# Side-chain substitutions in a minibinder for a DUF1553 domain

The target was a DUF1553 domain-containing protein from Planctomycetia.

Target sequence: MLNSSEVQGKIADGNGRSGKFANDKDRPTDAKIKELYRWVYSREPDAEEMKIALAHVEKHKDTPKLAYEDIIWALINSKEFLFNH

Starting binder sequence: QEEEEEEEIEDRIIEDFLKYMLNVAKTIDENADGDDKIKMMVRRIIFLILIAQIKFRAFRRNNNKKKTKKSTDKIKKLMKKLIKKIRKLLKKQ

Predicted starting complex, target first:
């Protein structure tokens, strides 16, 4: 999974998003998480997914770029596992 | 009825595996104080497992819980990769 060129390419595309999200002080964290889900999963997170993602960003608020990179990594690596319907 | 019981047993095995892997990952996190590289990777694995648990429980509850071989194979592939990642972290200790 991590060694696939497809997965690595999607993670690299996400790195620009994580930096922009960390620097964007105008949008709330939940809106940023929704954008990541739409980008990777073509859907918004449900309430349980949002709760876990918000808690992760808050726990790592001193390194927000890395926190969003963690979320991107997990979404991409779980895309084949998740039941989209 | 036999087919339905087999699917329920498989679902419980998958859920128990995810719970077990979460506990192992949490133990690695507790024992990795002072190793920033291990802490970073294990936090990503913990987050991945939490997402997988939520989606699998939702899948079990949904009216669209009819499984395909493709869905089951994806879960097994993820489980194998989780084992490989955790083994690698344990060797670095």

All structures and effects on binding described here were computed, and none has been tested by experiment.

## Helix 2 and the target's C-terminal end

Step 1 combined M41->K, A52->L and A58->Q in the starting binder, and the predicted effect on target binding was strongly favorable. None of the original residues had made a steady contact, and K41 still made none. L52, however, grazed target S78 and F83, and Q58 hydrogen-bonded to target D46 and E48. Binder I45 also came to rest against target W73. The longer side chains at 52 and 58 plausibly extended the interface, although their contributions could not be separated. This variant became the parent sequence.

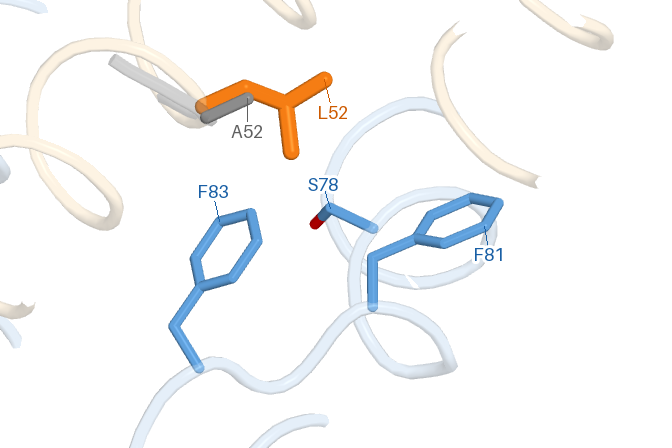
A52->L near target S78, F81 and F83, with the old side chain in gray, the new one in orange and target residues in blue. Each close-up shows one of several predicted models, with close polar atoms joined by dashes; a bond that most other predictions lack is treated as absent in the text.

With F59->Y in step 2, the binder was predicted to grip the target about the same. Tyrosine lay against target F83 just as phenylalanine had, so the added hydroxyl apparently mattered little. The parent sequence kept F59.

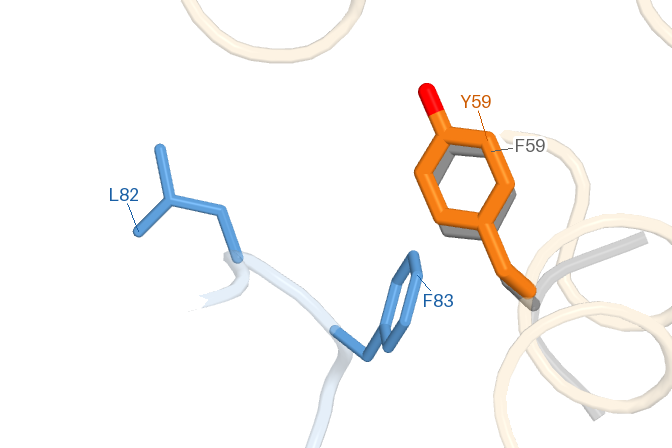
F59->Y beside target L82 and F83.

## The central hydrophobic patch and target D70

When F47->W, L48->I and Q58->M were introduced into the parent sequence in step 3, predicted binding declined sharply. In the parent, binder F47 sat among target I52, A53, H56, I71 and A74, while L48 covered target W73, A74, N77 and S78. The variant could not be placed reliably on the target, so its contacts were unknown. Tryptophan may have been too large, isoleucine branches closer to the backbone than leucine, and methionine cannot reproduce the hydrogen bonds of Q58. Any of these could have contributed.

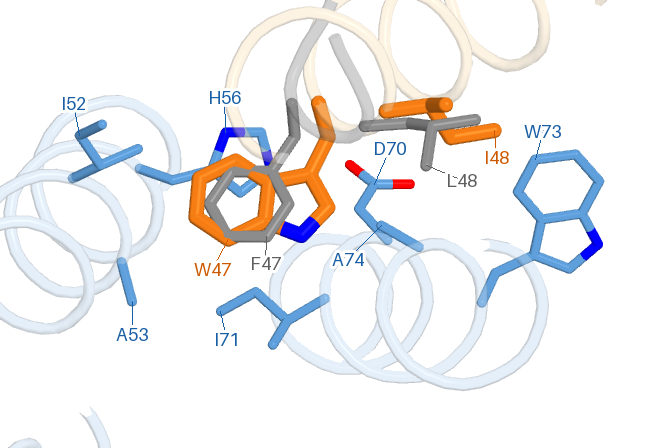
F47->W and L48->I with target I52, A53, H56, D70, I71, W73 and A74.

In step 4, R44->T, I45->L and L48->K within the binding region strongly disfavored modeled binding. Binder R44 had formed a salt bridge with target D70 and, like I45, had leaned on target W73. No dependable bound arrangement emerged for the variant. Threonine lacks arginine's reach and charge, and lysine would bring a charge to the largely nonpolar surface under L48, so either was a plausible cause.

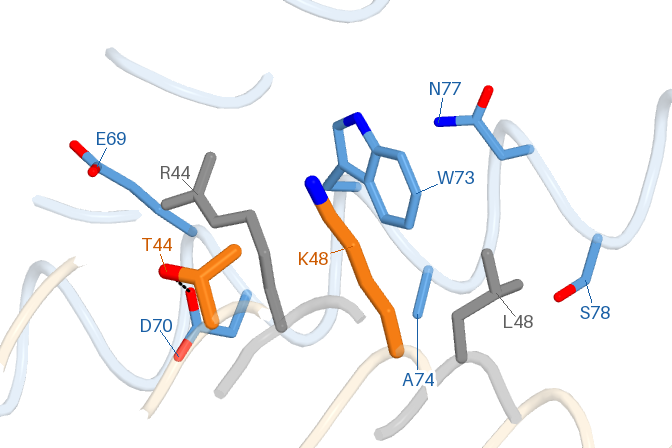
R44->T and L48->K near target E69, D70, W73, A74, N77 and S78.

Step 5 tested F47->R, L50->F and F56->M against the target, and the prediction was highly unfavorable. Binder L50 had only brushed target I52, and F56 had rested on target F83. The variant's position was again uncertain. Exchanging the well-enclosed ring of F47 for a charged group seemed the likeliest problem, since burying a charge is costly, but that substitution was not tested alone.

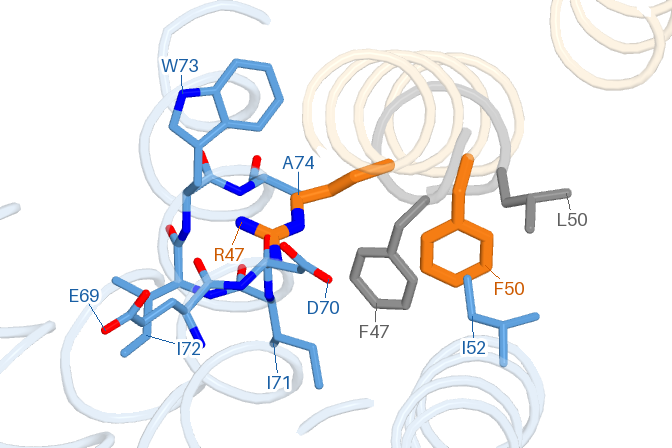
F47->R and L50->F, with the variant overlaid on the parent's pose, near target I52 and E69 through A74.

With R43->Y, F47->Y and L78->A in step 6, the binder was expected to grip the target far worse. Binder R43 had hydrogen-bonded to target H60 and paired with target D70, while L78 on helix 3 had contacted target F81. The model gave no trustworthy placement. The variant removed a positive charge, shortened a nonpolar side chain and added a hydroxyl at 47. A hydroxyl had been harmless at 59, but might be harder to accommodate in this more enclosed site.

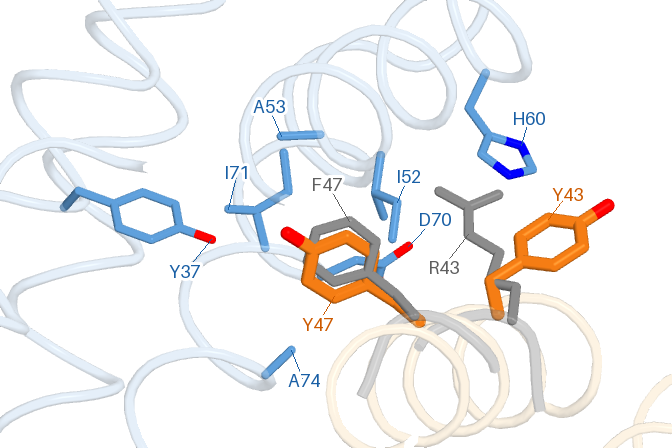
F47->Y and R43->Y with target Y37, I52, A53, H60, D70, I71 and A74.

When R44->F alone was introduced into the parent sequence in step 7, computed binding fell steeply. This one change was enough to leave the complex without a well-defined arrangement. Arginine can lay its long chain against target W73 while its charged tip pairs with target D70. Phenylalanine offers a nonpolar surface but is rigid and uncharged, which suggested that hydrophobicity alone was insufficient here. None of the substitutions from steps 3 to 7 was kept.

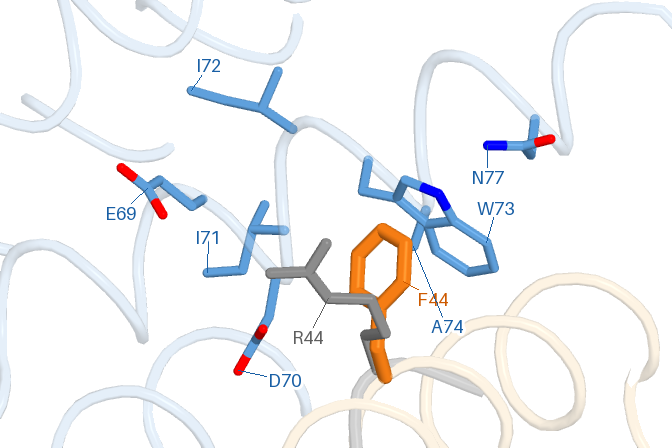
R44->F, with the variant overlaid on the parent's pose, near target E69 through A74 and N77.

## The edge around target E48, E49 and I52

In step 8, I51->L within the binding region favored predicted binding. Isoleucine had contacted target I52, whereas leucine lay against target E49. Elsewhere, binder R43 reached target L66 and I75 reached target F81, while I45 left target W73, and K55 and F59 left target F83. These mixed shifts did not clearly explain the gain. Leucine favors helices and branches farther from the backbone, so it may have seated helix 2 better. The variant became the parent sequence.

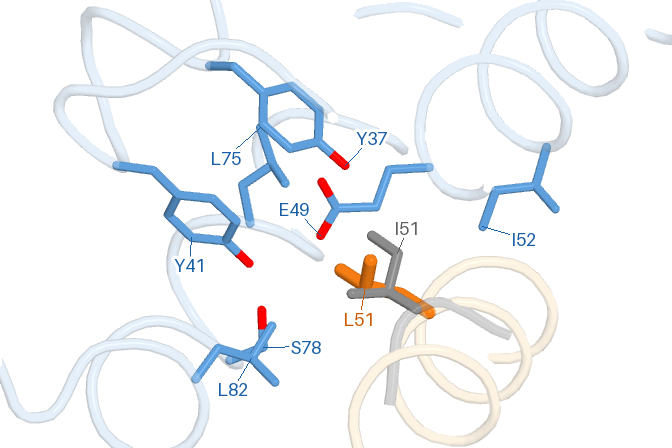
I51->L among target Y37, Y41, E49, I52, L75, S78 and L82.

Step 9 brought together I54->A, K55->I and K67->E, and the modeled effect on target binding was unfavorable. Binder K55 had formed salt bridges with target D46 and E49, despite the nearby positive charge of target R43. Isoleucine kept only the contact with target L82. A54 still touched target E48 but no longer I52, and position 67 had no steady partner before or after. The hydrogen bond from binder Q58 to target D46 also disappeared. Losing charge pairing at this acidic edge was a reasonable explanation, and the parent was retained.

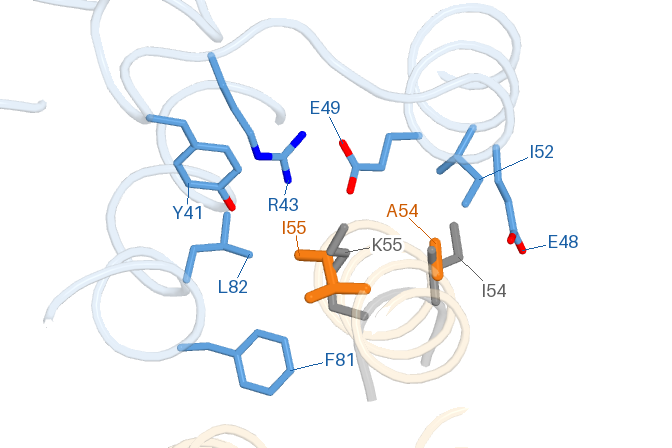
K55->I and I54->A with target Y41, R43, E48, E49, I52, F81 and L82.

With I54->A, K69->R and L78->V in step 10, the binder was predicted to grip the target better. Binder L78 had just grazed target N77, whereas valine settled against target S78. A54 only skimmed target E48 and I52, where isoleucine had made fuller contact, and position 69 stayed clear of the target. Binder R43 lost its contacts with target T63 and L66, and Q58 lost its hydrogen bond to target E48.

Valine may have fitted better, but the contacts did not settle the cause. Because I54->A appeared in both steps, the decline in step 9 more likely came from K55->I or K67->E. All three substitutions from step 10 entered the parent sequence.

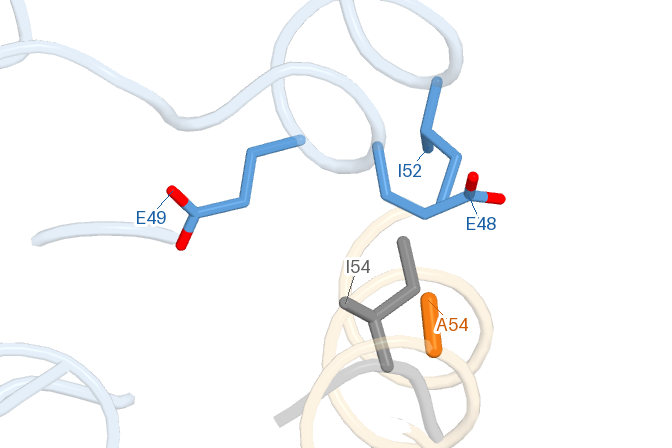
I54->A beside target E48, E49 and I52.

## Helices 2 and 3 along target W73 and S78

When R44->P, K74->N and V78->L were introduced into the parent sequence in step 11, predicted binding declined. Proline still touched target D70 and W73 but could not form the salt bridge. N74 gave up lysine's contact with target E80 and hydrogen-bonded to the backbone of target F81, while L78 touched target S78 and F81. Binder M40, L48 and L51 lost contact with target L66, W73 and L82, respectively. New interactions, including a salt bridge from binder K55 to target E49, apparently did not compensate.

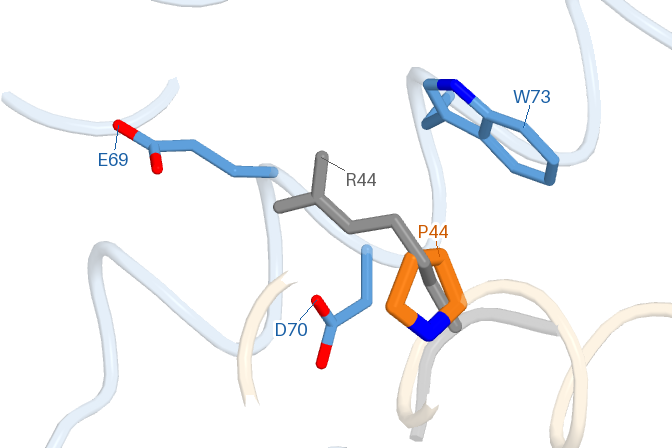
R44->P near target E69, D70 and W73.

In step 12, R44->P, F47->V and V78->L within the binding region disfavored computed binding. The salt bridge from position 44 was again missing, and L78 made only glancing contact with target N77 and S78. V47 reached target H56 and A74, but not I52, A53 or I71, so it probably underfilled the site. Binder R43 also lost its hydrogen bond to target H60.

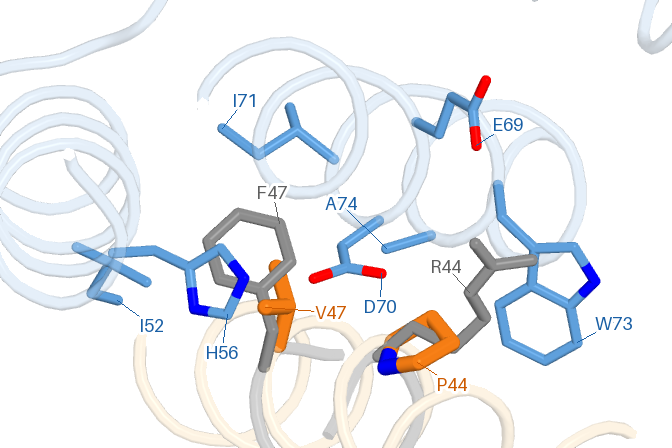
F47->V and R44->P with target I52, H56, E69, D70, I71, W73 and A74.

Step 13 tested R44->P, I45->L and V78->L against the target, and the prediction was unfavorable. L45 preserved the contact with target W73 and L78 the contact with target S78, but P44 again had no charge to offer target D70.

Steps 11 to 13, none of which was carried forward, shared both R44->P and V78->L, so the two effects could not be separated. Proline removes a charge and tends to disturb a helix, making it a natural suspect. Yet these variants fell less than R44->F had in an earlier parent, so the missing salt bridge was probably not the whole explanation for that steeper loss.

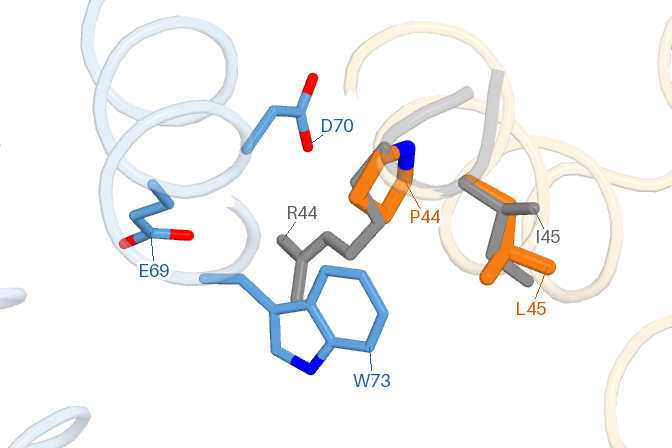
R44->P and I45->L near target E69, D70 and W73.

## The rim at target F81 and the middle of helix 2

With L52->M, F59->T and S71->E in step 14, the binder was expected to grip the target worse. Binder L52 had rested on target F81, while F59 and S71 had lightly touched target H85 and F81, respectively. None of the replacements held a steady contact. Binder K55 also lost its salt bridge to target D46, although R57 gained one to target E48. Thinner coverage of this rim may have accounted for the decline, and the parent stayed unchanged.

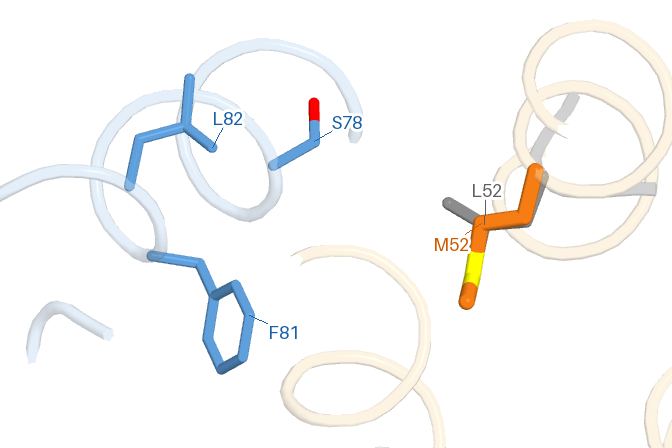
L52->M near target S78, F81 and L82.

When A54->D, S71->T and L82->F were introduced into the parent sequence in step 15, modeled binding dropped sharply. D54 contacted target I52 but placed a negative charge close to target D46 and E48. T71 and F82 lost their predecessors' faint contacts with target F81 and W73, respectively. Charge repulsion was the most plausible cause, consistent with uncharged isoleucine and alanine both having been accommodated at 54. The variant was set aside.

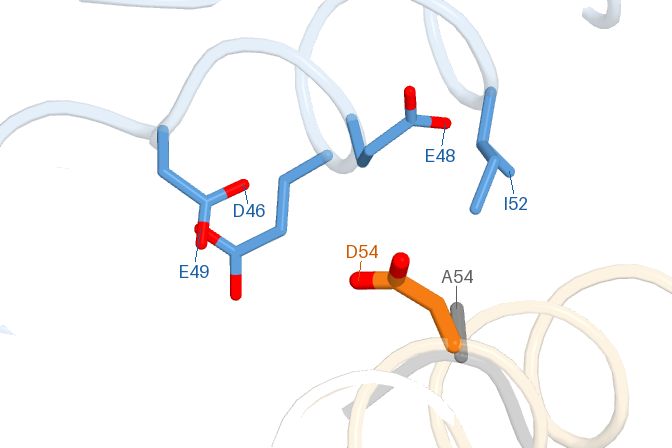
A54->D beside target D46, E48, E49 and I52.

In step 16, L48->E, L51->F and F56->A within the binding region strongly disfavored predicted binding. In the parent, binder L48 covered target W73, A74 and S78, L51 lay among target E49, I52 and L82, and F56 brushed target F81. The variant had no reliable placement and was not kept. A charge at 48 or crowding at 51 could each have disrupted the center of the interface.

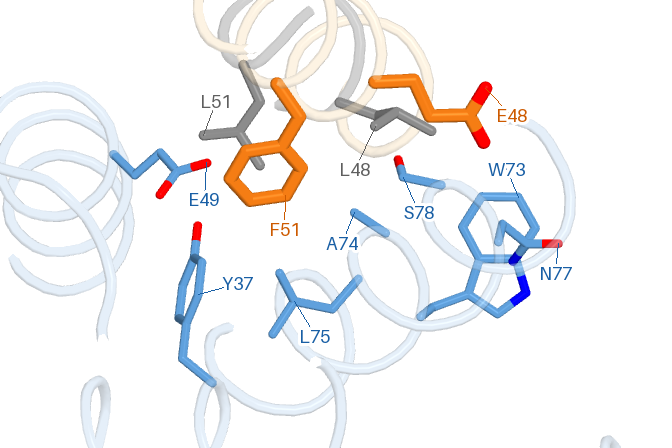
L51->F and L48->E with target Y37, E49, W73, A74, L75, N77 and S78.

Step 17 combined R43->K, L48->D and F59->Y, and the computed effect on target binding was highly unfavorable. The binder adopted a different pose. K43 lay against target L82 instead of bonding to H60, D48 grazed target I52 instead of covering W73, A74 and S78, and Y59 moved from target H85 to H60. Since F59->Y alone had been neutral earlier, suspicion fell on the other substitutions, particularly the charge at 48.

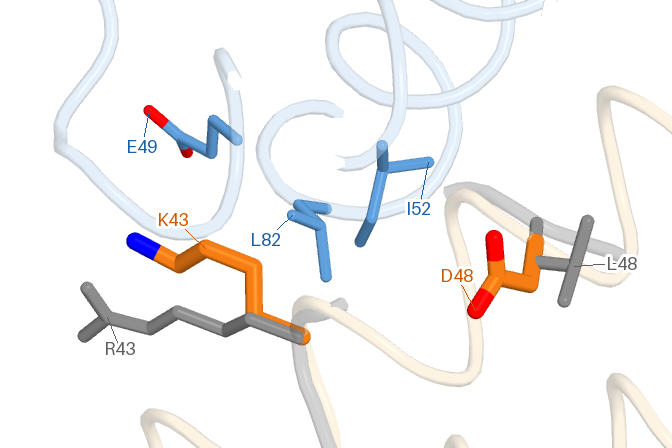
R43->K and L48->D, with the parent binder overlaid on the variant's pose, near target E49, I52 and L82.

## The interface as a whole

The best design was the one from step 10, carrying M41->K, I51->L, A52->L, I54->A, A58->Q, K69->R and L78->V. It was predicted to bind far better than the starting binder, and its interface was modeled with confidence.

Final binder sequence: QEEEEEEEIEDRIIEDFLKYMLNVAKTIDENADGDDKIKMKVRRIIFLILLLQAKFRQFRRNNNKKKTRKSTDKIKKVMKKLIKKIRKLLKKQ

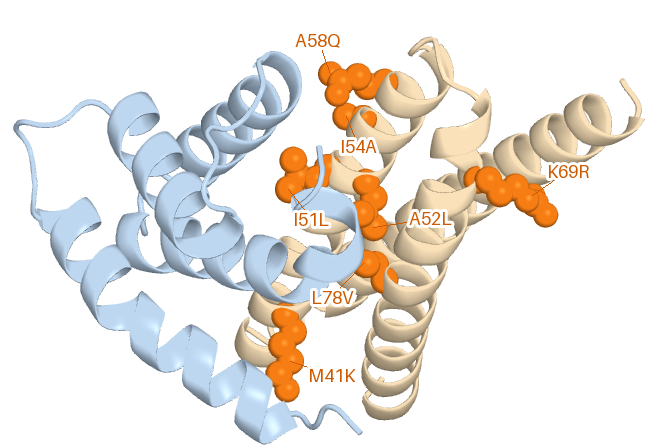
The final complex, with the target in pale blue, the binder in pale orange and side chains that differ from the start as orange spheres.

The predictions favored a hydrophobic center on binder helix 2, with F47 filling the site between target I52, H56, I71 and A74, L48 covering target W73 through S78, and L51 beside target E49, I52 and L82. Every variant that changed 47 or 48 fared worse, though always alongside other substitutions. Single substitutions directly supported leucine over isoleucine at 51 and arginine over phenylalanine at 44.

Around that center, the models favored polar partners: binder R44 for target D70, R43 for target H60, and K55 and Q58 for the acidic edge at target D46. They also favored nonpolar cover near target S78 and F81, supplied by binder L52, I75 and V78, while position 59 accepted either phenylalanine or tyrosine. The changes they suggested avoiding were charges at 47 or 48, a larger or smaller side chain at 47, an acid at 54, and the loss of arginine at 44 or lysine at 55.